Side-chain swaps in a nanobody against a factor H binding protein domain-containing protein

The target, a factor H binding protein domain-containing protein from Pasteurellaceae: MKLFKLSLLTLSIGLLAACGSGGGSGDSSVPAGNNSSVNGNPTTDVSVKTDTKSIDLVAEQYKEQVKEAKRIQLADGTELELIDYPVGVVQKDVADGKVKGINLPYSVVGAWLPNNVKVDKEGVVIDPRVDQEDFDIFGLSTTKDQIPVSGVAQYNGYSLGAIASGKLQLNVDFGNKTVDGKLYERKFDNGQNLPDIILTKGVITQGAENIKEKDVMAFGGVATYKGVNGIYSGAFMGPNAEEVVGAVGSEEHGIYEAFAGQRGDIKQ

The starting binder, a 116-residue nanobody (VHH): QLQLVESGGGLVQAGGSLRLSCTASGSRRTMGWFRQGPGKEREFVAYINVGSGRTYYADSVKGRFTISRDNAKNTLYLQMNSLKSEDTAVYYCAAAVFDLFVNAVWGKGTRVTVSS

The predicted pose of the binder on its target:
Amino acid sequence: MKLFKLSLLTLSIGLLAACGSGGGSGDSSVPAGNNSSVNGNPTTDVSVKTDTKSIDLVAEQYKEQVKEAKRIQLADGTELELIDYPVGVVQKDVADGKVKGINLPYSVVGAWLPNNVKVDKEGVVIDPRVDQEDFDIFGLSTTKDQIPVSGVAQYNGYSLGAIASGKLQLNVDFGNKTVDGKLYERKFDNGQNLPDIILTKGVITQGAENIKEKDVMAFGGVATYKGVNGIYSGAFMGPNAEEVVGAVGSEEHGIYEAFAGQRGDIKQ
Amino acid sequence: QLQLVESGGGLVQAGGSLRLSCTASGSRRTMGWFRQGPGKEREFVAYINVGSGRTYYADSVKGRFTISRDNAKNTLYLQMNSLKSEDTAVYYCAAAVFDLFVNAVWGKGTRVTVSS
């Protein structure tokens, strides 16, 4: 099992434009520890302790690897221990925005997101801060030897972005090496409904031949939103492909959204 | 269709420097450099997220290579310093929506030869 760590909020050289990506305390507009939300997805504020821990859902033999893989350092030097927080959407207020993520037992996908994103009267994003979004993945990736070779399964979970939060459904056929699904029940921050993003039929492939971890099992394809095409891609996470994480984007849509989900039973 | 064209390859002495360029006909959120040496599989070199400017480097090049981008020109750069003979390869530019480079668009490559 190889550690897969990419971070938008680390002190790496890649955060040269991080002045808009993180930093100091921001206004807290979401109640801490309250998992109720007008936007539909329950959200945990990570500045507040909780008794429910995602690490308790990790198989014993992988707990130490997950603990290391999900150690996240923000741009201001703050360290987040997301293993100590529940599965689901998590957040922390920072200067000029929030750090948001989807916390799963074996993985996290997250980013800095601006507050109060400006839109025009048609609801089209006109706020240049959204161009600074960069989703990062943390956790244990599924290797080629670990991915199922047959059967079908459905992954269910969440999506998030600068203007929307929603849910993920991803159907996977391990035998035919195909995926398809949707981001659905998407809502703007004020609760207004947004159309689904359709993840059209795509393929499972080895990612990471292009990154130092050649064994990462990935997927990708064409997405559609309001009749216009975008692209989605993601990875399988966990020693039995228990999870997926990924992103969808389209310049023409003005969208860039992360998604993550957990696998149901594999049916033969 | 997005097209990527690399340039700047050539012959250079060990210890020398070279800068590669990749001009893109459009953009993707993640862009990177890969290379394929003689008799080797293609390997990752570096990537940059176009939005945040965040970068990541292969261990073999960290500290010697710098990836950067000029957004106004849709041009990706790779500054290569302290070149070694093992850096000899064809260097490819790639563009993807996510940093796993699944369904990436690839350029045709530019050759770099480092002589001792």

The site has an acidic side and a largely nonpolar side. Target Asp134, in a loop, meets binder Asn49, Ser52 and Arg54, and that arginine also reaches target Asp136. Nearby, target strands carrying Ile231, Tyr232, Gly234, Ala235, Gly246 and Ala247 lie under binder Val97, Phe98 and Leu100. Numbering runs sequentially along each chain and follows no antibody scheme. All structures and effects here come from comparing computed models, and none is measured. Each mutant is built on the template, meaning the best design so far.

1. The first swap is serine 52 to threonine. The serine rests against target Asp134 and hydrogen-bonds to it. The swap may make the binder less potent than the template, according to the prediction, so Ser52 stays. The mutant has no reliable pose to inspect, but threonine's extra methyl could crowd this close polar contact.

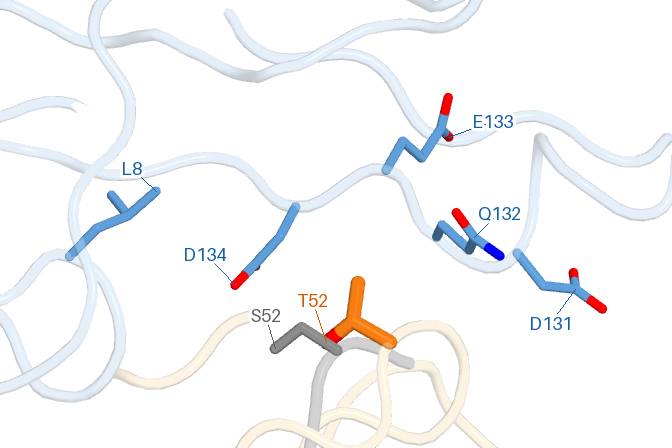
Serine 52 to threonine, with the old side chain gray, the new one orange, and target residues including Glu133 and Asp134 blue. The close-ups each come from a single predicted structure, whose polar contacts are dashed; only those that persist from model to model count as bonds in the text.

2. Arginine 54 to tyrosine replaces a residue that forms salt bridges with target Asp134 and Asp136. Due to this swap, the predicted interaction is undermined, and Arg54 is kept. The tyrosine cannot be placed with confidence. A neutral ring is presumably a poor substitute for a positive charge beside these carboxylates.

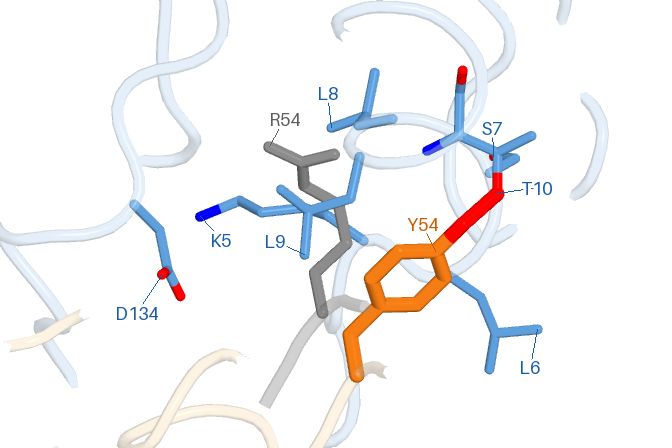
Arginine 54 to tyrosine, with target Lys5 through Thr10 and Asp134.

3. The binder is altered by threonine 55 to glutamate, at a position that only grazes target Ser12. Its modelled grip is thereby loosened, and the swap is dropped. No dependable pose emerges, and the old contact explains little. Extra negative charge near an acidic patch is one possible cause.

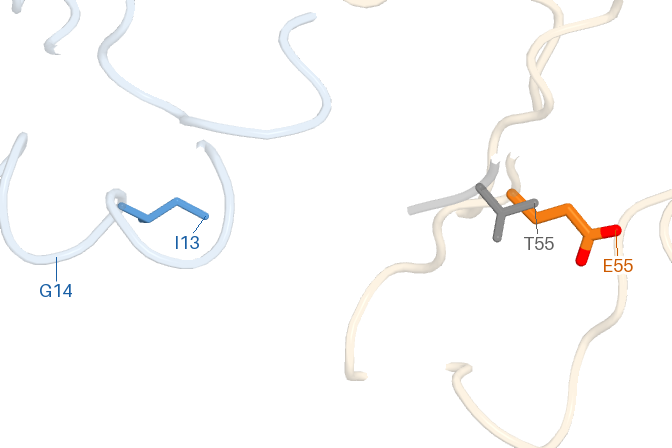
Threonine 55 to glutamate, with target Ile13 and Gly14.

4. Asparagine 49 to lysine changes a residue that lies against target Asp134 and hydrogen-bonds to it. The prediction is that this may render the binder more potent, and the mutant becomes the template. Lys49 still touches Asp134, and adds a hydrogen bond to the backbone of target Phe135 and a salt bridge with target Asp136. Its reach and charge probably suit the acidic patch well enough to outweigh binder Ser52 losing its packing against Asp134.

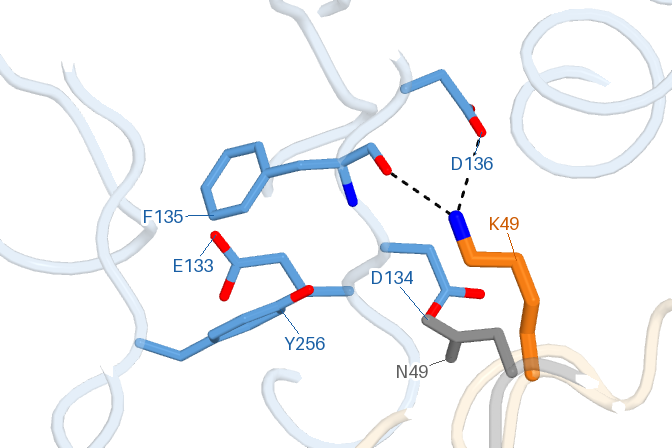
Asparagine 49 to lysine, with target Asp134, Phe135 and Asp136.

5. Aspartate 99 to valine removes a negative charge that sits close to another, target Asp136. With this swap the computed interaction is weakened, so Asp99 stays. Val99 finds no lasting contact, the pose shifts, and binder Asn103 comes off target Gly220. Relieving repulsion looks attractive on paper, but the aspartate may help hold its loop in a useful shape.

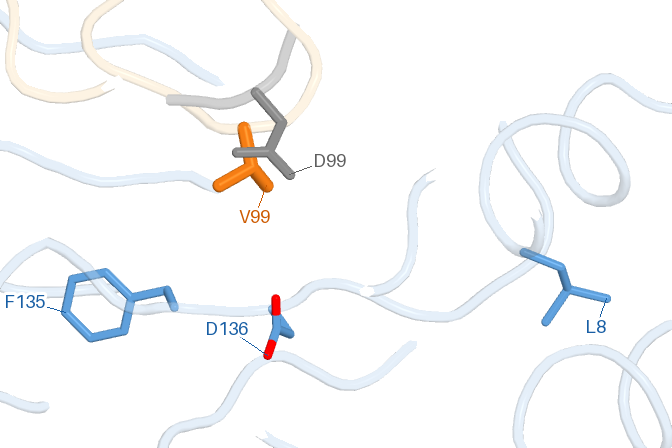
Aspartate 99 to valine, with target Leu8, Phe135 and Asp136.

6. The same neighbor of target Asp136 is altered by aspartate 99 to tryptophan. The binder's predicted hold slackens, and the template is unchanged. The mutant's placement is too uncertain to read contacts from. Since a small and a large hydrophobic residue both lose, the position may prefer a polar side chain.

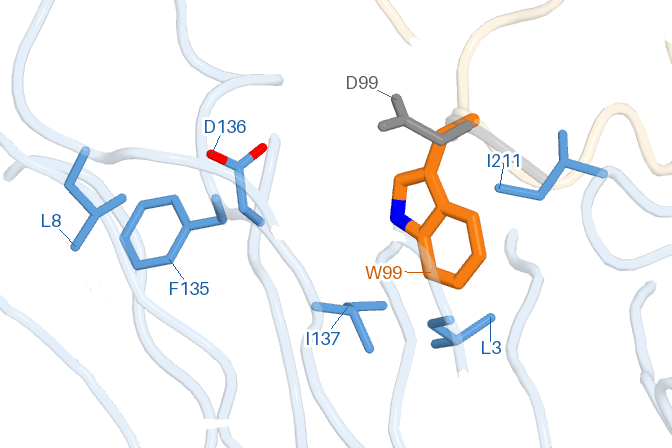
Aspartate 99 to tryptophan, with target Leu3, Leu8, Phe135 through Ile137, and Ile211.

7. Leucine 100 to methionine changes the residue lying over target Gly234 and Ala235. This is expected to make the binder more potent, and Met100 joins Lys49 in the template. Methionine keeps those contacts and extends to target Ala218. Binder Phe98 trades target Phe135 for Gly234, while binder Asn103 leaves target Gly220. A flexible, unbranched chain likely settles more easily over these small residues.

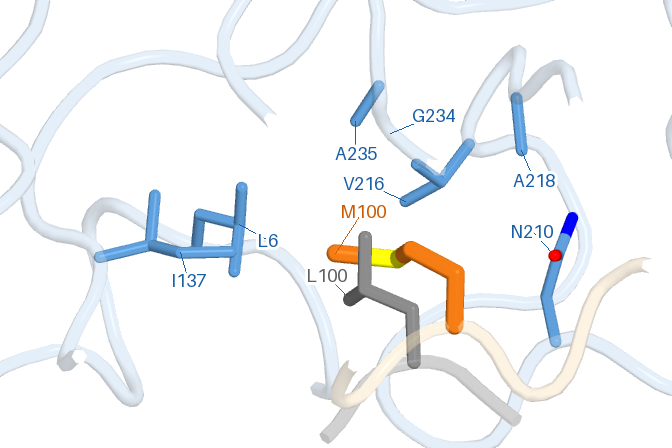
Leucine 100 to methionine, with target Val216, Ala218, Gly234 and Ala235.

8. Aspartate 99 to tryptophan now comes up on the Met100 template, where the aspartate just brushes target Phe135 and Ile211. Due to the swap, the modelled interaction is severely undermined, and Asp99 remains. Again there is no trustworthy pose. Changing the neighboring residue apparently does nothing to accommodate a bulky ring here.

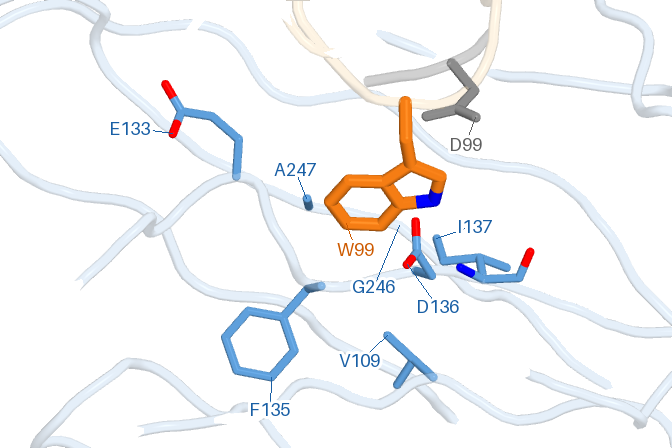
Aspartate 99 to tryptophan, with target Phe135 through Ile137, Gly246 and Ala247.

9. The binder is altered by serine 27 to threonine, where the serine makes a backbone hydrogen bond with target Glu251. Its predicted grip stays about as it was, and the template keeps serine. Thr27 only skims Glu251, which suggests that this hydrogen bond contributes little.

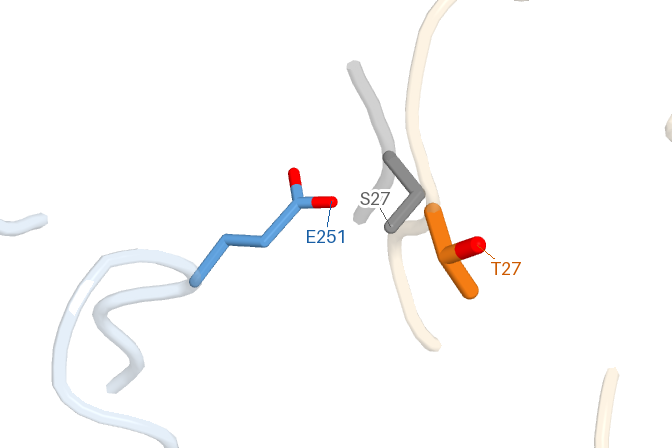
Serine 27 to threonine, with target Glu251.

10. Valine 50 to asparagine replaces a residue in marginal contact with target Asp134. The mutant is predicted to bind less potently than the template and is set aside. Asn50 makes only glancing contact with target Asp131, Gln132 and Asp134. Binder Asp99 ends up near the like charge of target Asp136, and binder Val102 loses target Thr205, so the cost may be indirect.

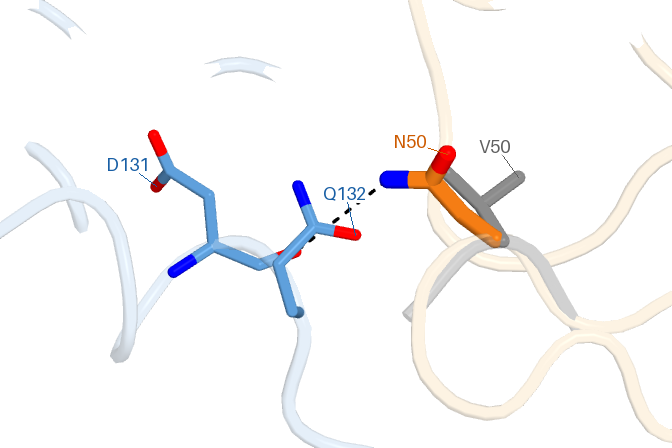
Valine 50 to asparagine, with target Asp131 and Gln132.

11. Valine 97 to tyrosine enlarges a side chain nestled against target Ile231, Tyr232, Val248 and Tyr256. The computed strength of the interaction is essentially undisturbed, so the swap is not carried forward. In a shifted pose, Tyr97 touches target Ile231 and Gly249 and hydrogen-bonds to the backbone of target Glu251. Binder Phe98 and Val102 rearrange their packing, and binder Asp99 nears target Asp136. Gains and losses seem to cancel.

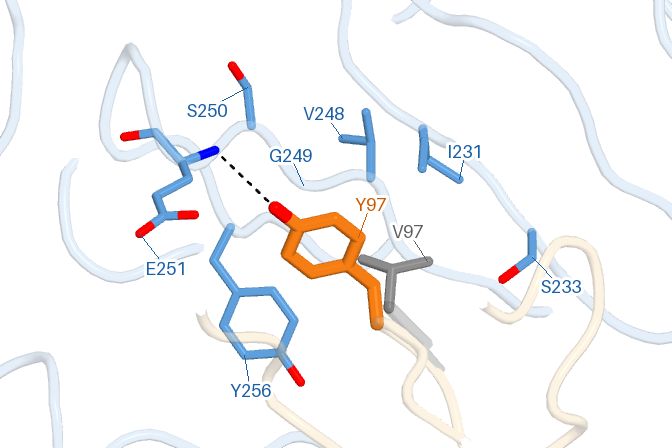
Valine 97 to tyrosine, with target Ile231, Gly249, Glu251 and Tyr256.

12. The binder is altered by lysine 49 to asparagine, restoring the starting residue. In this template the lysine leans on target Asp134 and hydrogen-bonds to the backbone of target Phe135. The predicted grip is greatly loosened, so Lys49 stays. The mutant yields no reliable pose, but the result agrees with mutant 4 that a long, positive side chain probably suits this spot.

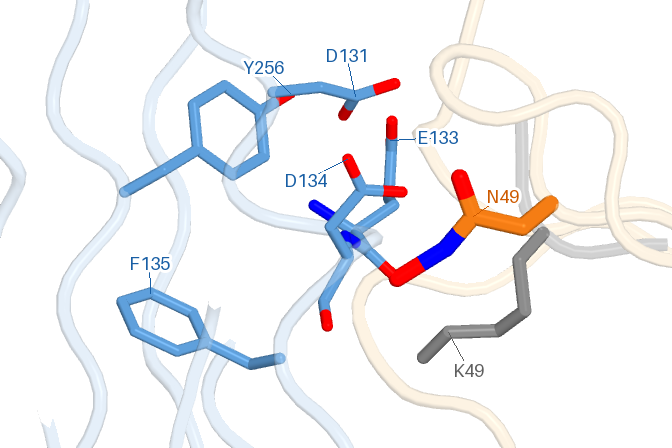
Lysine 49 to asparagine, with target Glu133, Asp134 and Phe135.

13. Valine 97 to asparagine puts an amide where valine contacts target Ile231, Tyr232, Val248 and Tyr256. As modelled, this may leave the binder less potent, and the template stands. Asn97 makes a backbone hydrogen bond with Tyr256 but loses the packing, while binder Met100 trades target Ala218 for Ile211. A small polar group is likely a poor match for this greasy surface.

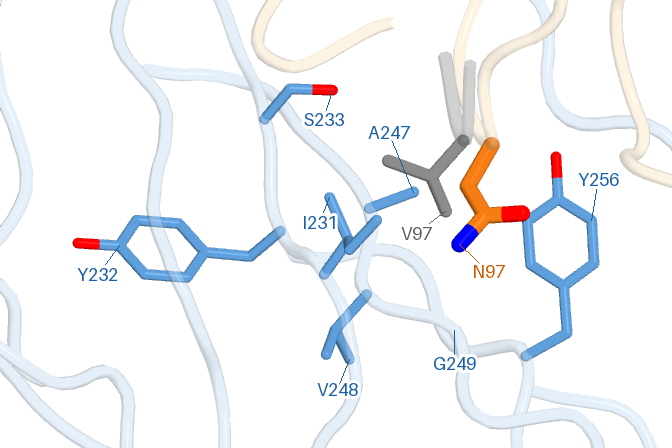
Valine 97 to asparagine, with target Ile231, Tyr232, Val248 and Tyr256.

14. Arginine 29 to alanine trims a side chain that lies against target Tyr256 and hydrogen-bonds to the backbone of target Val130. Due to this swap, the predicted interaction is badly undermined, and Arg29 is retained. Ala29 has no stable partner and the pose moves, with binder Val97, Met100 and Val102 losing target Tyr232, Ala218 and Phe219, respectively. The arginine appears to help set the whole binder's orientation.

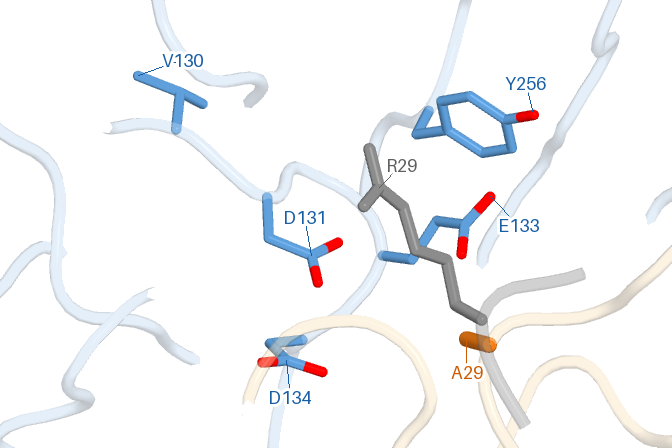
Arginine 29 to alanine, with target Val130, Glu133 and Tyr256.

15. The binder is altered by arginine 29 to glycine, removing the side chain that meets target Val130 and Tyr256 altogether. Its computed hold is much weaker, and the swap is discarded. Gly29 scarcely reaches target Asp134 and Tyr256. The pose shifts and binder Arg28 moves onto Tyr256, but this apparently cannot replace the anchoring by Arg29.

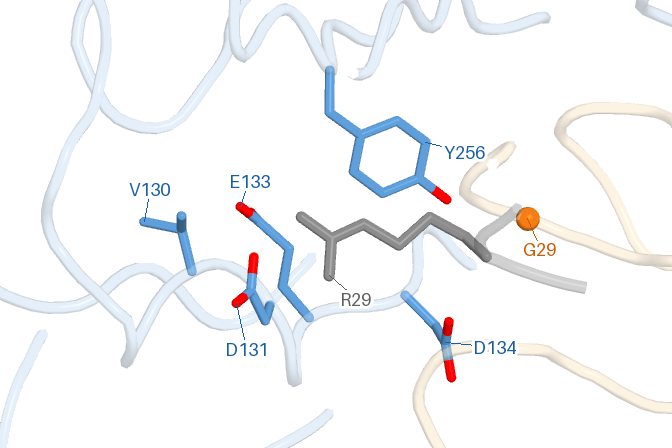
Arginine 29 to glycine, with target Val130, Asp134 and Tyr256.

16. Valine 97 to leucine adds a carbon to the side chain facing target Ile231, Tyr232, Val248 and Tyr256. The models suggest a more potent binder, and this becomes the template. Leu97 packs against target Ile231, Tyr232, Ser233, Ala247 and Val248, with a backbone hydrogen bond to Tyr256. As the pose adjusts, binder Lys49 and Arg54 form salt bridges with target Asp136 and Asp134, respectively, and binder Arg28 meets Ile231, although binder Gly51, Met100 and Val102 give up contacts. Fuller coverage of the nonpolar patch is the likely benefit, perhaps helped by the charge pairing.

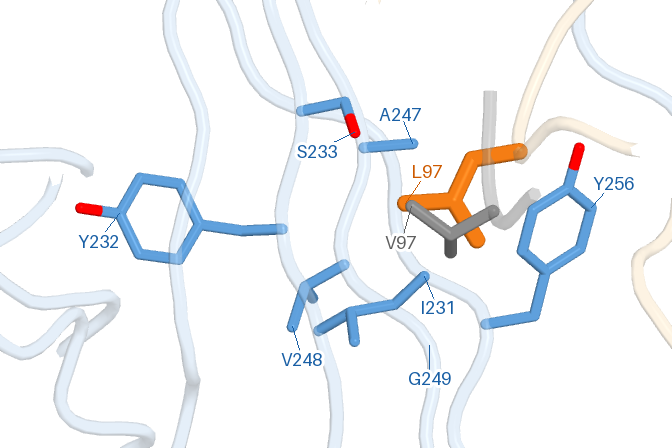
Valine 97 to leucine, with target Ile231 through Ser233, Ala247, Val248 and Tyr256.

17. Leucine 97 to aspartate puts a charge where leucine covers that patch around target Ile231 and Val248. Due to the swap, the modelled interaction is sharply undermined, so Leu97 stays. No convincing pose results. Burying a carboxylate here would probably cost it its water without supplying a compensating partner.

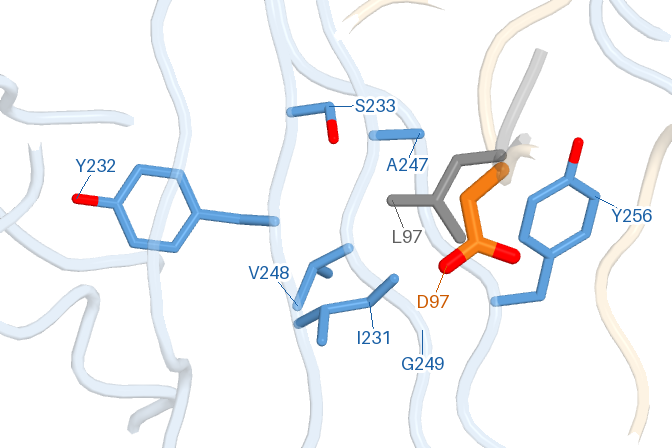
Leucine 97 to aspartate, laid onto the template's pose, with target Ile231, Tyr232, Ala247 and Val248.

The best design overall carries asparagine 49 to lysine, leucine 100 to methionine and valine 97 to leucine: QLQLVESGGGLVQAGGSLRLSCTASGSRRTMGWFRQGPGKEREFVAYIKVGSGRTYYADSVKGRFTISRDNAKNTLYLQMNSLKSEDTAVYYCAAALFDMFVNAVWGKGTRVTVSS

It is predicted to bind far better than the start, and its interface is modelled with confidence.

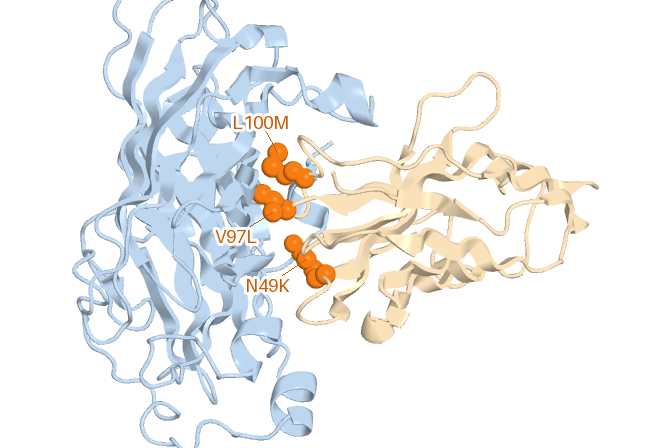
The whole final complex, with the target pale blue, the binder pale orange, and side chains that differ from the start as orange spheres.

So what does this target want? At target Asp134 and Asp136, the predictions favor long, positive side chains, namely binder Lys49 and Arg54, with a small hydrogen-bonding Ser52 alongside. They strongly favor keeping binder Arg29, which in the final model lies on target Tyr256 and bonds to the backbone of target Glu133.

Across the target's strands, they favor well-fitted hydrophobic residues. At binder position 97, leucine leads, with valine and tyrosine about level behind it. At 100, methionine beats leucine and ends up against target Leu3, Phe4, Val216 and Ala235. Binder Phe98 and Val102 also sit on these strands, though no swap tests them.

The predictions argue against asparagine or aspartate at binder position 97, truncating Arg29, removing the charge at 49 or 54, and introducing Asn50, Thr52 or Glu55. They also favor Asp99 over valine or tryptophan despite the nearby target Asp136, so an apparent charge clash is worth testing before you assume it needs fixing.